Researcher: The target is a bacterial PIN domain-containing protein, with this sequence: MKLYLLDANVLITANRDYYSMEMVPVFWEWLLHMAERGHVKMPIETLEEVRDGGGKVKKDALVSWLNRADVYEKLVLEEDAVPEIVAAVMAKGYAPDLDETELEAVGRDPFLIAYAAADRDNRVVVSIEVSAPAKKRANRRVPDACHDNGVSVCNTFTMLRELGFTTAWIKPAA

The starting binder is a nanobody of 114 residues: QVQLVESGGGLVQVGGSLRLSCVVSGSISNFKRMGWYRQAPGKRREMVADIFRSGRTFYAGSVKGRFTISRDNAKKTSYLQMNNVKPEDTGVYYCRLLLGKLYWGQGTQVTVSS

Co-folded model of the target and the binder:
């Protein structure tokens, strides 16, 4: 079974739009179970995006959940990015000569793709972005940059099907 | 075999500073992340700061800008510099090491008083 690497927006939209922690807590328990088994991880760069995008950290339920020791330790990807792979991802997926403004706009997406590119056969990028192949340079979409780098990509719902999420899921006994 | 010993905890006034240290004992090499966690009475243990082998750091939003984690690989030591402390920083601070599996220290108490 593959390792799914989550973009920040996967958890943000899951909490906001689909499986709010208040209304569907079983999703978050299931996600932690998958993370504990090594099927779902978040690179530190995507954790930074969630932390930074939440406004006041103490009031955001998702940010508070991610700060729990038991959650953080299960979800965080232990690896450092490989700079050469990040550079190759930028060049192939976006452009070989991005300027400072374009680098700011691209943000942390090349790191997410690079973590998957480090083990292409076993890793999948999870993104809510929709492919738009006509976009250029810093405006390239994550699915398109993944394709150009030979990296597997899927959306949240495909990941859930592949990993077998159901609201009837019951945490296995210890 | 592997032990983590925290030190530097104690009483500190609001707005003050405190430096925590965590020394790793035993024959170890190639450890990855070192981190600091905390737990207030009646609350869950929470992540405070993490530092990767590369020196890359990550902080909980509540301490970012006030706390600094560092590591000295030669001394097998992690440091947490706590500046501008607040009452909500009160709790037991635990050192954590990732080396194939997770290792925890026994904790050091930090109490912030006004």

How does it sit on the target?

Modeller: The structures and binding effects discussed here are all predicted rather than measured. Numbering runs sequentially along each chain, without an antibody scheme.

The nanobody covers a largely acidic patch of helices and loops. Its CDR2 residues F52 and F58 lie against target I44, with F58 also reaching target Y72. Binder R33, R56 and R96 form salt bridges with target glutamates. The framework joins in too: Y37 hydrogen-bonds to target E73, while R45 and M47 pair backbone to backbone with target A69 and N67, respectively.

Researcher: Taking that as the working design, what does R33I/T57A do to the binder?

Modeller: R33 in CDR1 forms salt bridges with target E73 and E78, while T57 in CDR2 only grazes target E48. The variant ranks far lower and has no reliable placement on the target. Losing a positive charge between two glutamates is a plausible cause, though T57A may contribute.

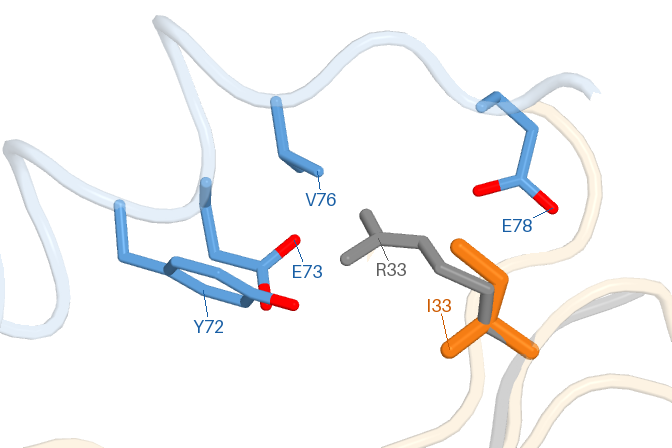
R33I is overlaid on the earlier design's pose near target Y72, E73, V76 and E78, with the old side chain gray, the new one orange and target residues blue. In every panel, a dashed line is a polar contact in that particular model; the text counts only contacts that most of the models share.

Researcher: What about F58I/Y59T in CDR2?

Modeller: F58 nestles among target I44, L47, E48, R51 and Y72, and Y59 has a backbone hydrogen bond with target R51. This pair ranks far below the working design, and its pose is uncertain. Isoleucine probably cannot cover the surface that the flat ring does, but the two mutations are not separated.

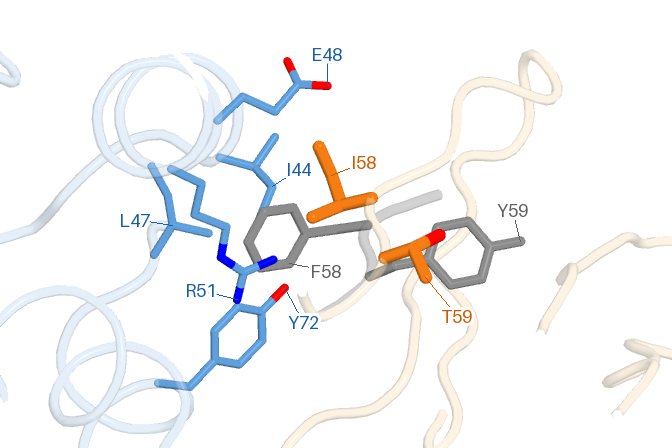
F58I/Y59T is shown with target I44, L47, E48, R51 and Y72.

Researcher: And K32S/R33N in CDR1?

Modeller: K32 has no persistent partner, whereas R33 pairs with target E73 and E78. The result is a far lower rank, with no dependable contacts to describe. Two positive charges disappear beside an acidic surface. Both variants lacking R33 fare poorly, which suggests its salt bridges matter, although each carries another mutation.

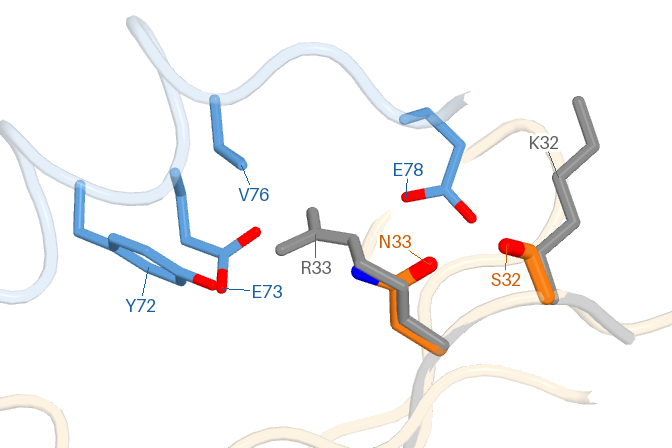
K32S/R33N is overlaid on the earlier design's pose beside target Y72, E73, V76 and E78.

Researcher: How does F52L/S54V fare?

Modeller: F52 rests against target I44, E78 and D80, and S54 hydrogen-bonds to that same aspartate. It ranks much lower, and the prediction does not settle on a binding mode. Leucine offers less surface than the ring and valine has no hydroxyl, so either loss could be responsible.

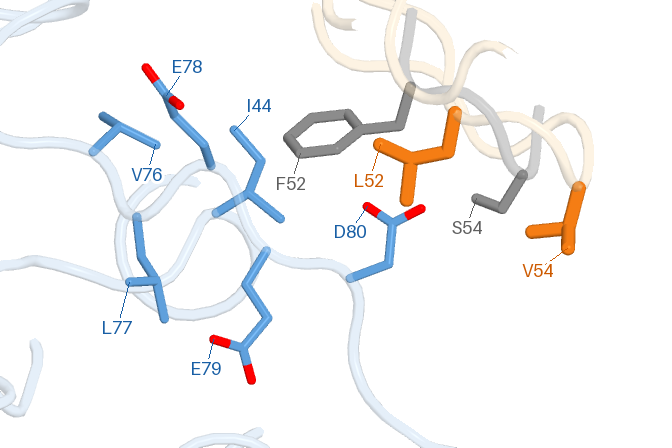
F52L/S54V appears with target I44 and the loop from V76 to D80.

Researcher: What happens with F52S alone?

Modeller: This replaces the ring lying between target I44 and the loop bearing E78 and D80. The variant ranks far lower, with no trustworthy pose. Here the effect belongs to one position. Serine is small and polar, and likely leaves a gap where phenylalanine spans helix and loop.

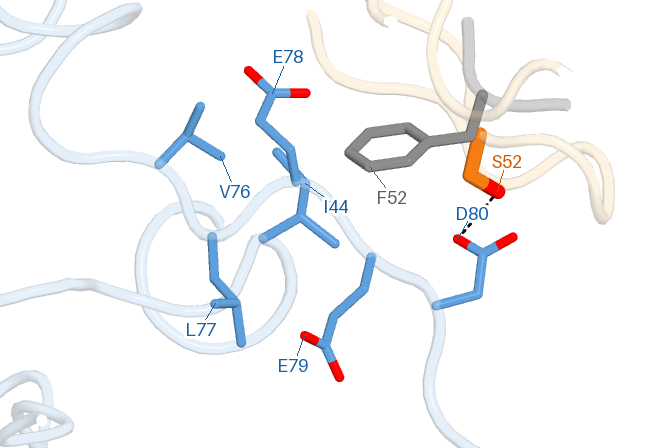
F52S is shown beside target I44, V76, L77, E78, E79 and D80.

Researcher: What about D50E/Y59S?

Modeller: D50 in CDR2 touches and hydrogen-bonds to target Y72, close to the like charge of target E73. Y59 has its backbone link to target R51. Together the mutations rank far lower and leave the placement unresolved. Glutamate keeps the charge but reaches farther, which may spoil the hydrogen bond. Losing the ring at 59 could also unsettle the binder locally.

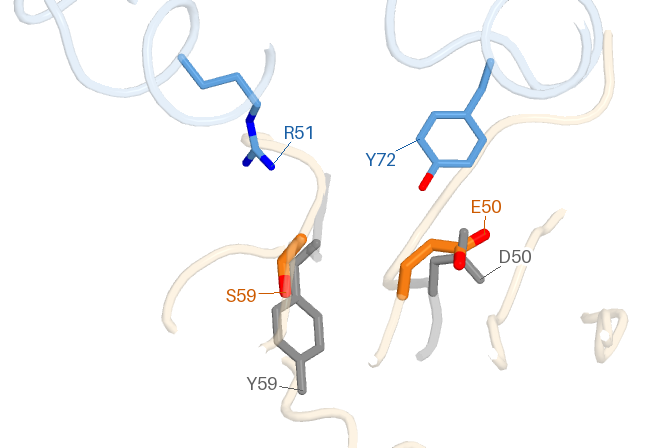
D50E/Y59S is drawn with target R51 and Y72.

Researcher: And T57W by itself?

Modeller: T57 makes only glancing contact with target E48. With tryptophan there, the design ranks far lower and cannot be placed reliably. That faint contact does not explain the result. Threonine may help hold the local backbone shape, which would also fit the variant containing T57A.

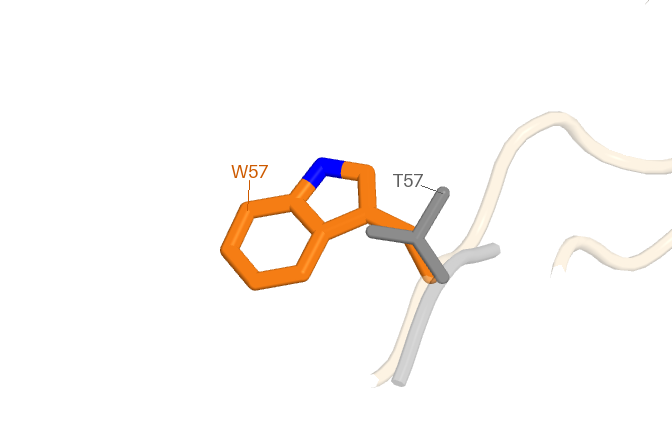
T57W is shown with no target residue near enough to draw.

Researcher: What does D50M/F52L do?

Modeller: D50 supplies the hydrogen bond to target Y72, and F52 covers target I44, E78 and D80. This variant also ranks much lower, without a credible pose. Methionine cannot reproduce the carboxylate's hydrogen bonding, and the ring at 52 is gone again. Both may contribute.

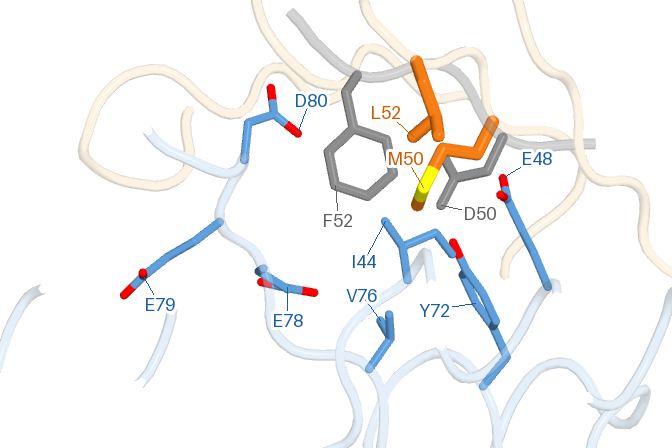
D50M/F52L appears among target I44, E48, Y72, V76, E78, E79 and D80.

Researcher: How about R56Y/L102S?

Modeller: R56 in CDR2 forms salt bridges with target E45 and E48, and L102 in CDR3 leans on target E73. The pair ranks far lower, and its new contacts cannot be read with confidence. Tyrosine removes a charge that suits those glutamates, while serine gives up leucine's bulk, so either might account for the drop.

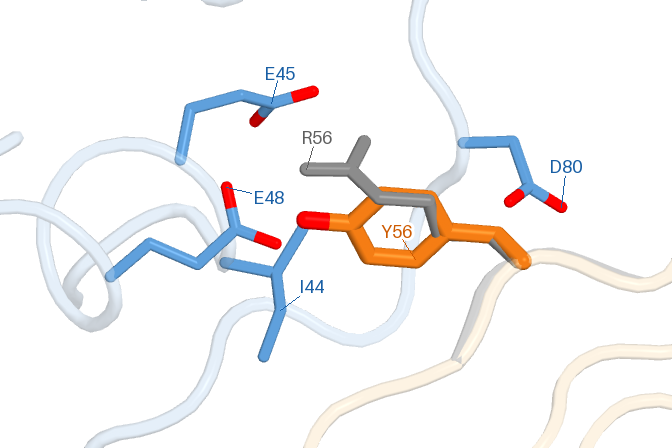
R56Y is overlaid on the earlier design's pose near target I44, E45, E48 and D80.

Researcher: And the single mutation L102Y?

Modeller: L102 touches only target E73. Tyrosine ranks far lower here, leaving the binding mode uncertain. Binder R33, Y37 and R96 also converge on that glutamate, so a bigger side chain may disturb a crowded spot. Alongside the serine variant, this hints that leucine's size and nonpolar character suit the position.

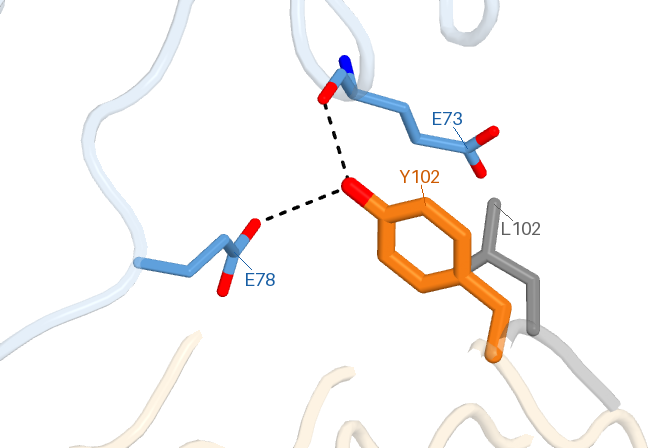
L102Y is shown with target E73 and E78.

Researcher: What comes of F52N/R96Y?

Modeller: F52 lies across target I44, E78 and D80, and R96 in CDR3 sits against target E73 in a salt bridge. The variant ranks far lower, with no well-defined pose, so the starting sequence remains the working design. Given F52S, losing the ring might suffice, and the separate cost of R96Y is unknown.

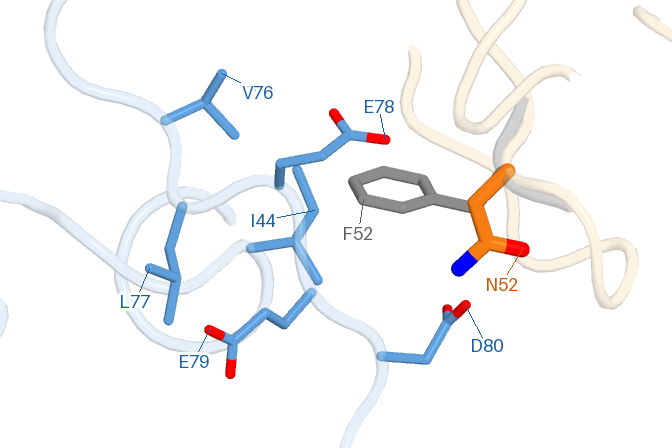
F52N is overlaid on the earlier design's pose beside target I44 and V76 through D80.

Researcher: What about R56K/L98S?

Modeller: R56 lies along target E45 and pairs with both E45 and E48, while L98 in CDR3 touches target E78. This variant ranks higher and becomes the working design.

K56 keeps the salt bridge to target E48 and now touches I44, though it loses E45 and comes near the like charge of target R108. S98 hydrogen-bonds to target E78, and binder S54 gains close contact with target D80. Keeping a positive charge while giving a glutamate a polar partner plausibly helps, but neither mutation can take the credit alone.

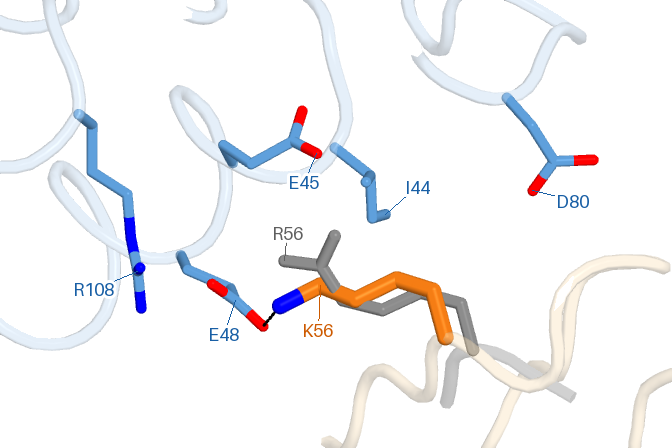
R56K is shown with target I44, E45, E48, D80 and R108.

Researcher: On that background, what does G100D do?

Modeller: G100 in CDR3 has no stable contact with the target. The aspartate version ranks higher, so it is carried forward with R56K/L98S. D100 has no lasting partner either, and contacts do not explain the gain. Replacing a flexible glycine might steady the loop, but that is conjecture.

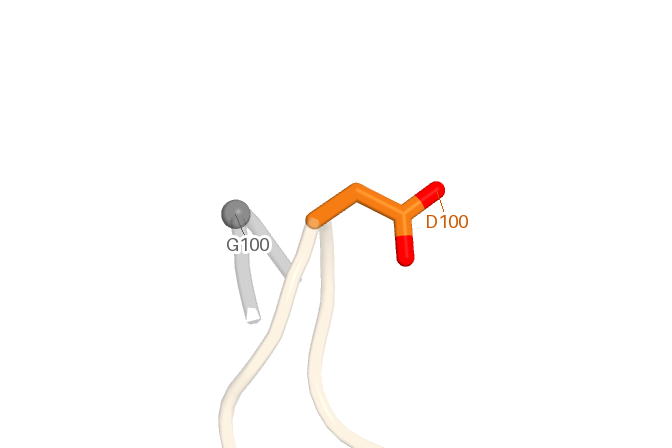
G100D is shown with no target residue within drawing distance.

Researcher: How does F58R compare?

Modeller: F58 occupies the surface formed by target I44, L47, E48, R51 and Y72. Arginine ranks far below the working design and yields no reliable pose. It probably puts a charge against nonpolar side chains and near target R51. As with the isoleucine variant, the aromatic ring is lost.

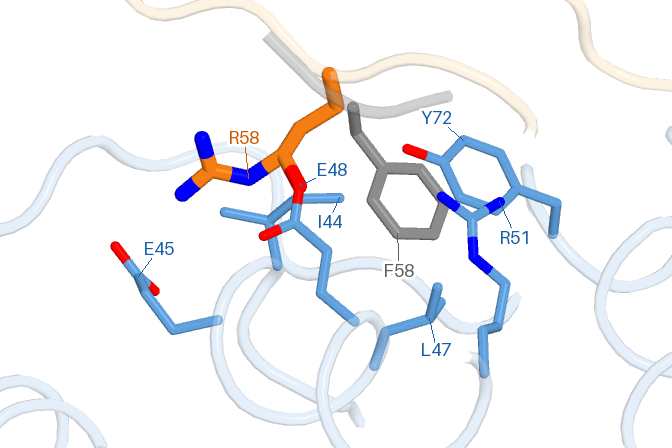
F58R appears with target I44, E45, L47, E48, R51 and Y72.

Researcher: And the charge reversal D50R?

Modeller: D50 hydrogen-bonds to target Y72 while sitting near negatively charged target E73. The reversal ranks far lower, and its placement is unclear. A positive charge might look attractive there, but arginine is long, and binder R33 and R96 already engage that glutamate. All the replacements tried at 50 are longer than aspartate, suggesting that a short hydrogen-bond acceptor fits best.

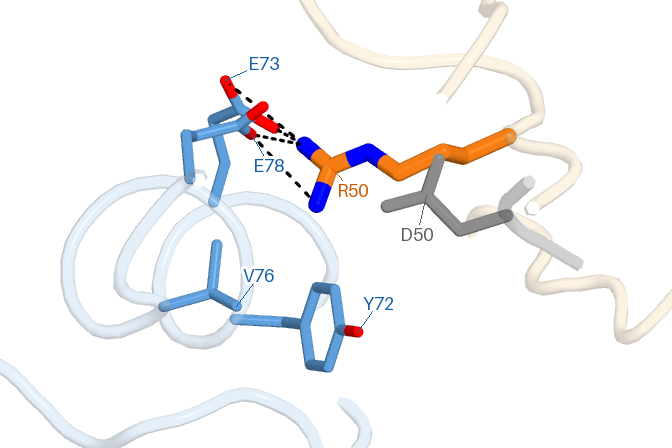
D50R is drawn beside target Y72, E73, V76 and E78.

Researcher: What happens with F31M/F58Y?

Modeller: F31 in CDR1 makes no consistent target contact, and F58 lies among target I44, L47, E48, R51 and Y72. The combination ranks higher, and both mutations enter the working design. M31 likewise has no steady partner, while Y58 keeps the same neighbours as phenylalanine. Preserving the ring likely preserves the fit, but the contacts do not reveal which mutation brings the gain.

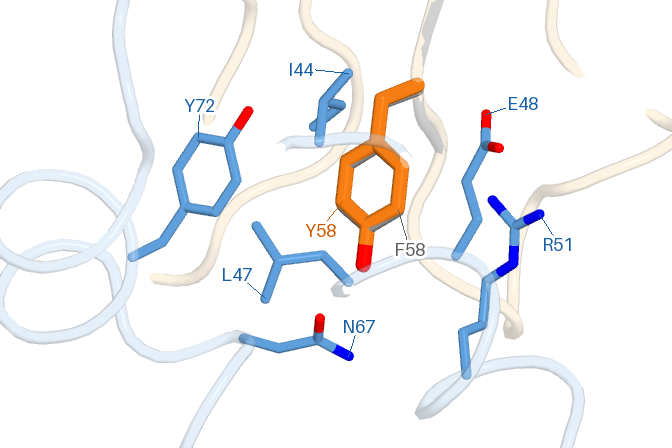
F58Y is shown with target I44, L47, E48, R51, N67 and Y72.

Researcher: Which design is best overall?

Modeller: The one carrying F31M/R56K/F58Y/L98S/G100D. It ranks far higher than the start, and its interface is predicted with confidence. Its sequence is: QVQLVESGGGLVQVGGSLRLSCVVSGSISNMKRMGWYRQAPGKRREMVADIFRSGKTYYAGSVKGRFTISRDNAKKTSYLQMNNVKPEDTGVYYCRLSLDKLYWGQGTQVTVSS

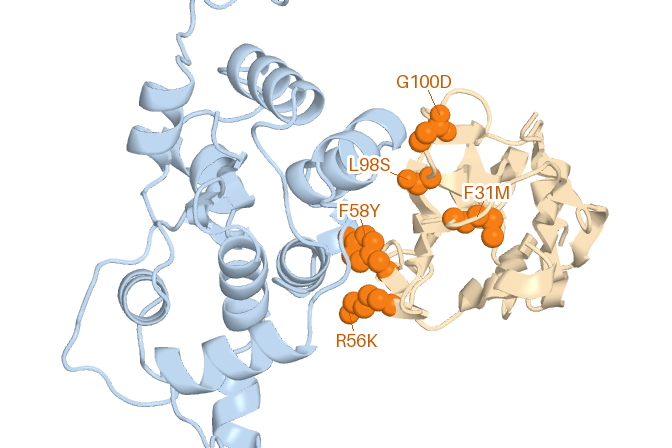
The whole final complex has the target in pale blue and the binder in pale orange, with side chains that differ from the start as orange spheres.

Researcher: So what does this target want from a binder?

Modeller: The predictions favor aromatic rings at binder positions 52 and 58: phenylalanine between target I44 and the acidic loop, and tyrosine or phenylalanine against target I44, L47 and Y72. Around them, they favor positive side chains facing glutamates, with R33 at target E73 and E78, R96 at E73, and lysine or arginine at 56 near E48, although that evidence comes from paired mutations.

Short polar residues complete the modelled interface, with binder D50, S54 and S98 hydrogen-bonding to target Y72, D80 and E78, respectively. The framework contacts persist, but no variant tests them. Aspartate is favored over glycine at 100 without any steady contact.

The predictions argue against removing either ring, lengthening D50, or stripping positive charge from the acidic patch. They also disfavor large aromatics at binder positions 57 and 102, however lightly those residues touch the target.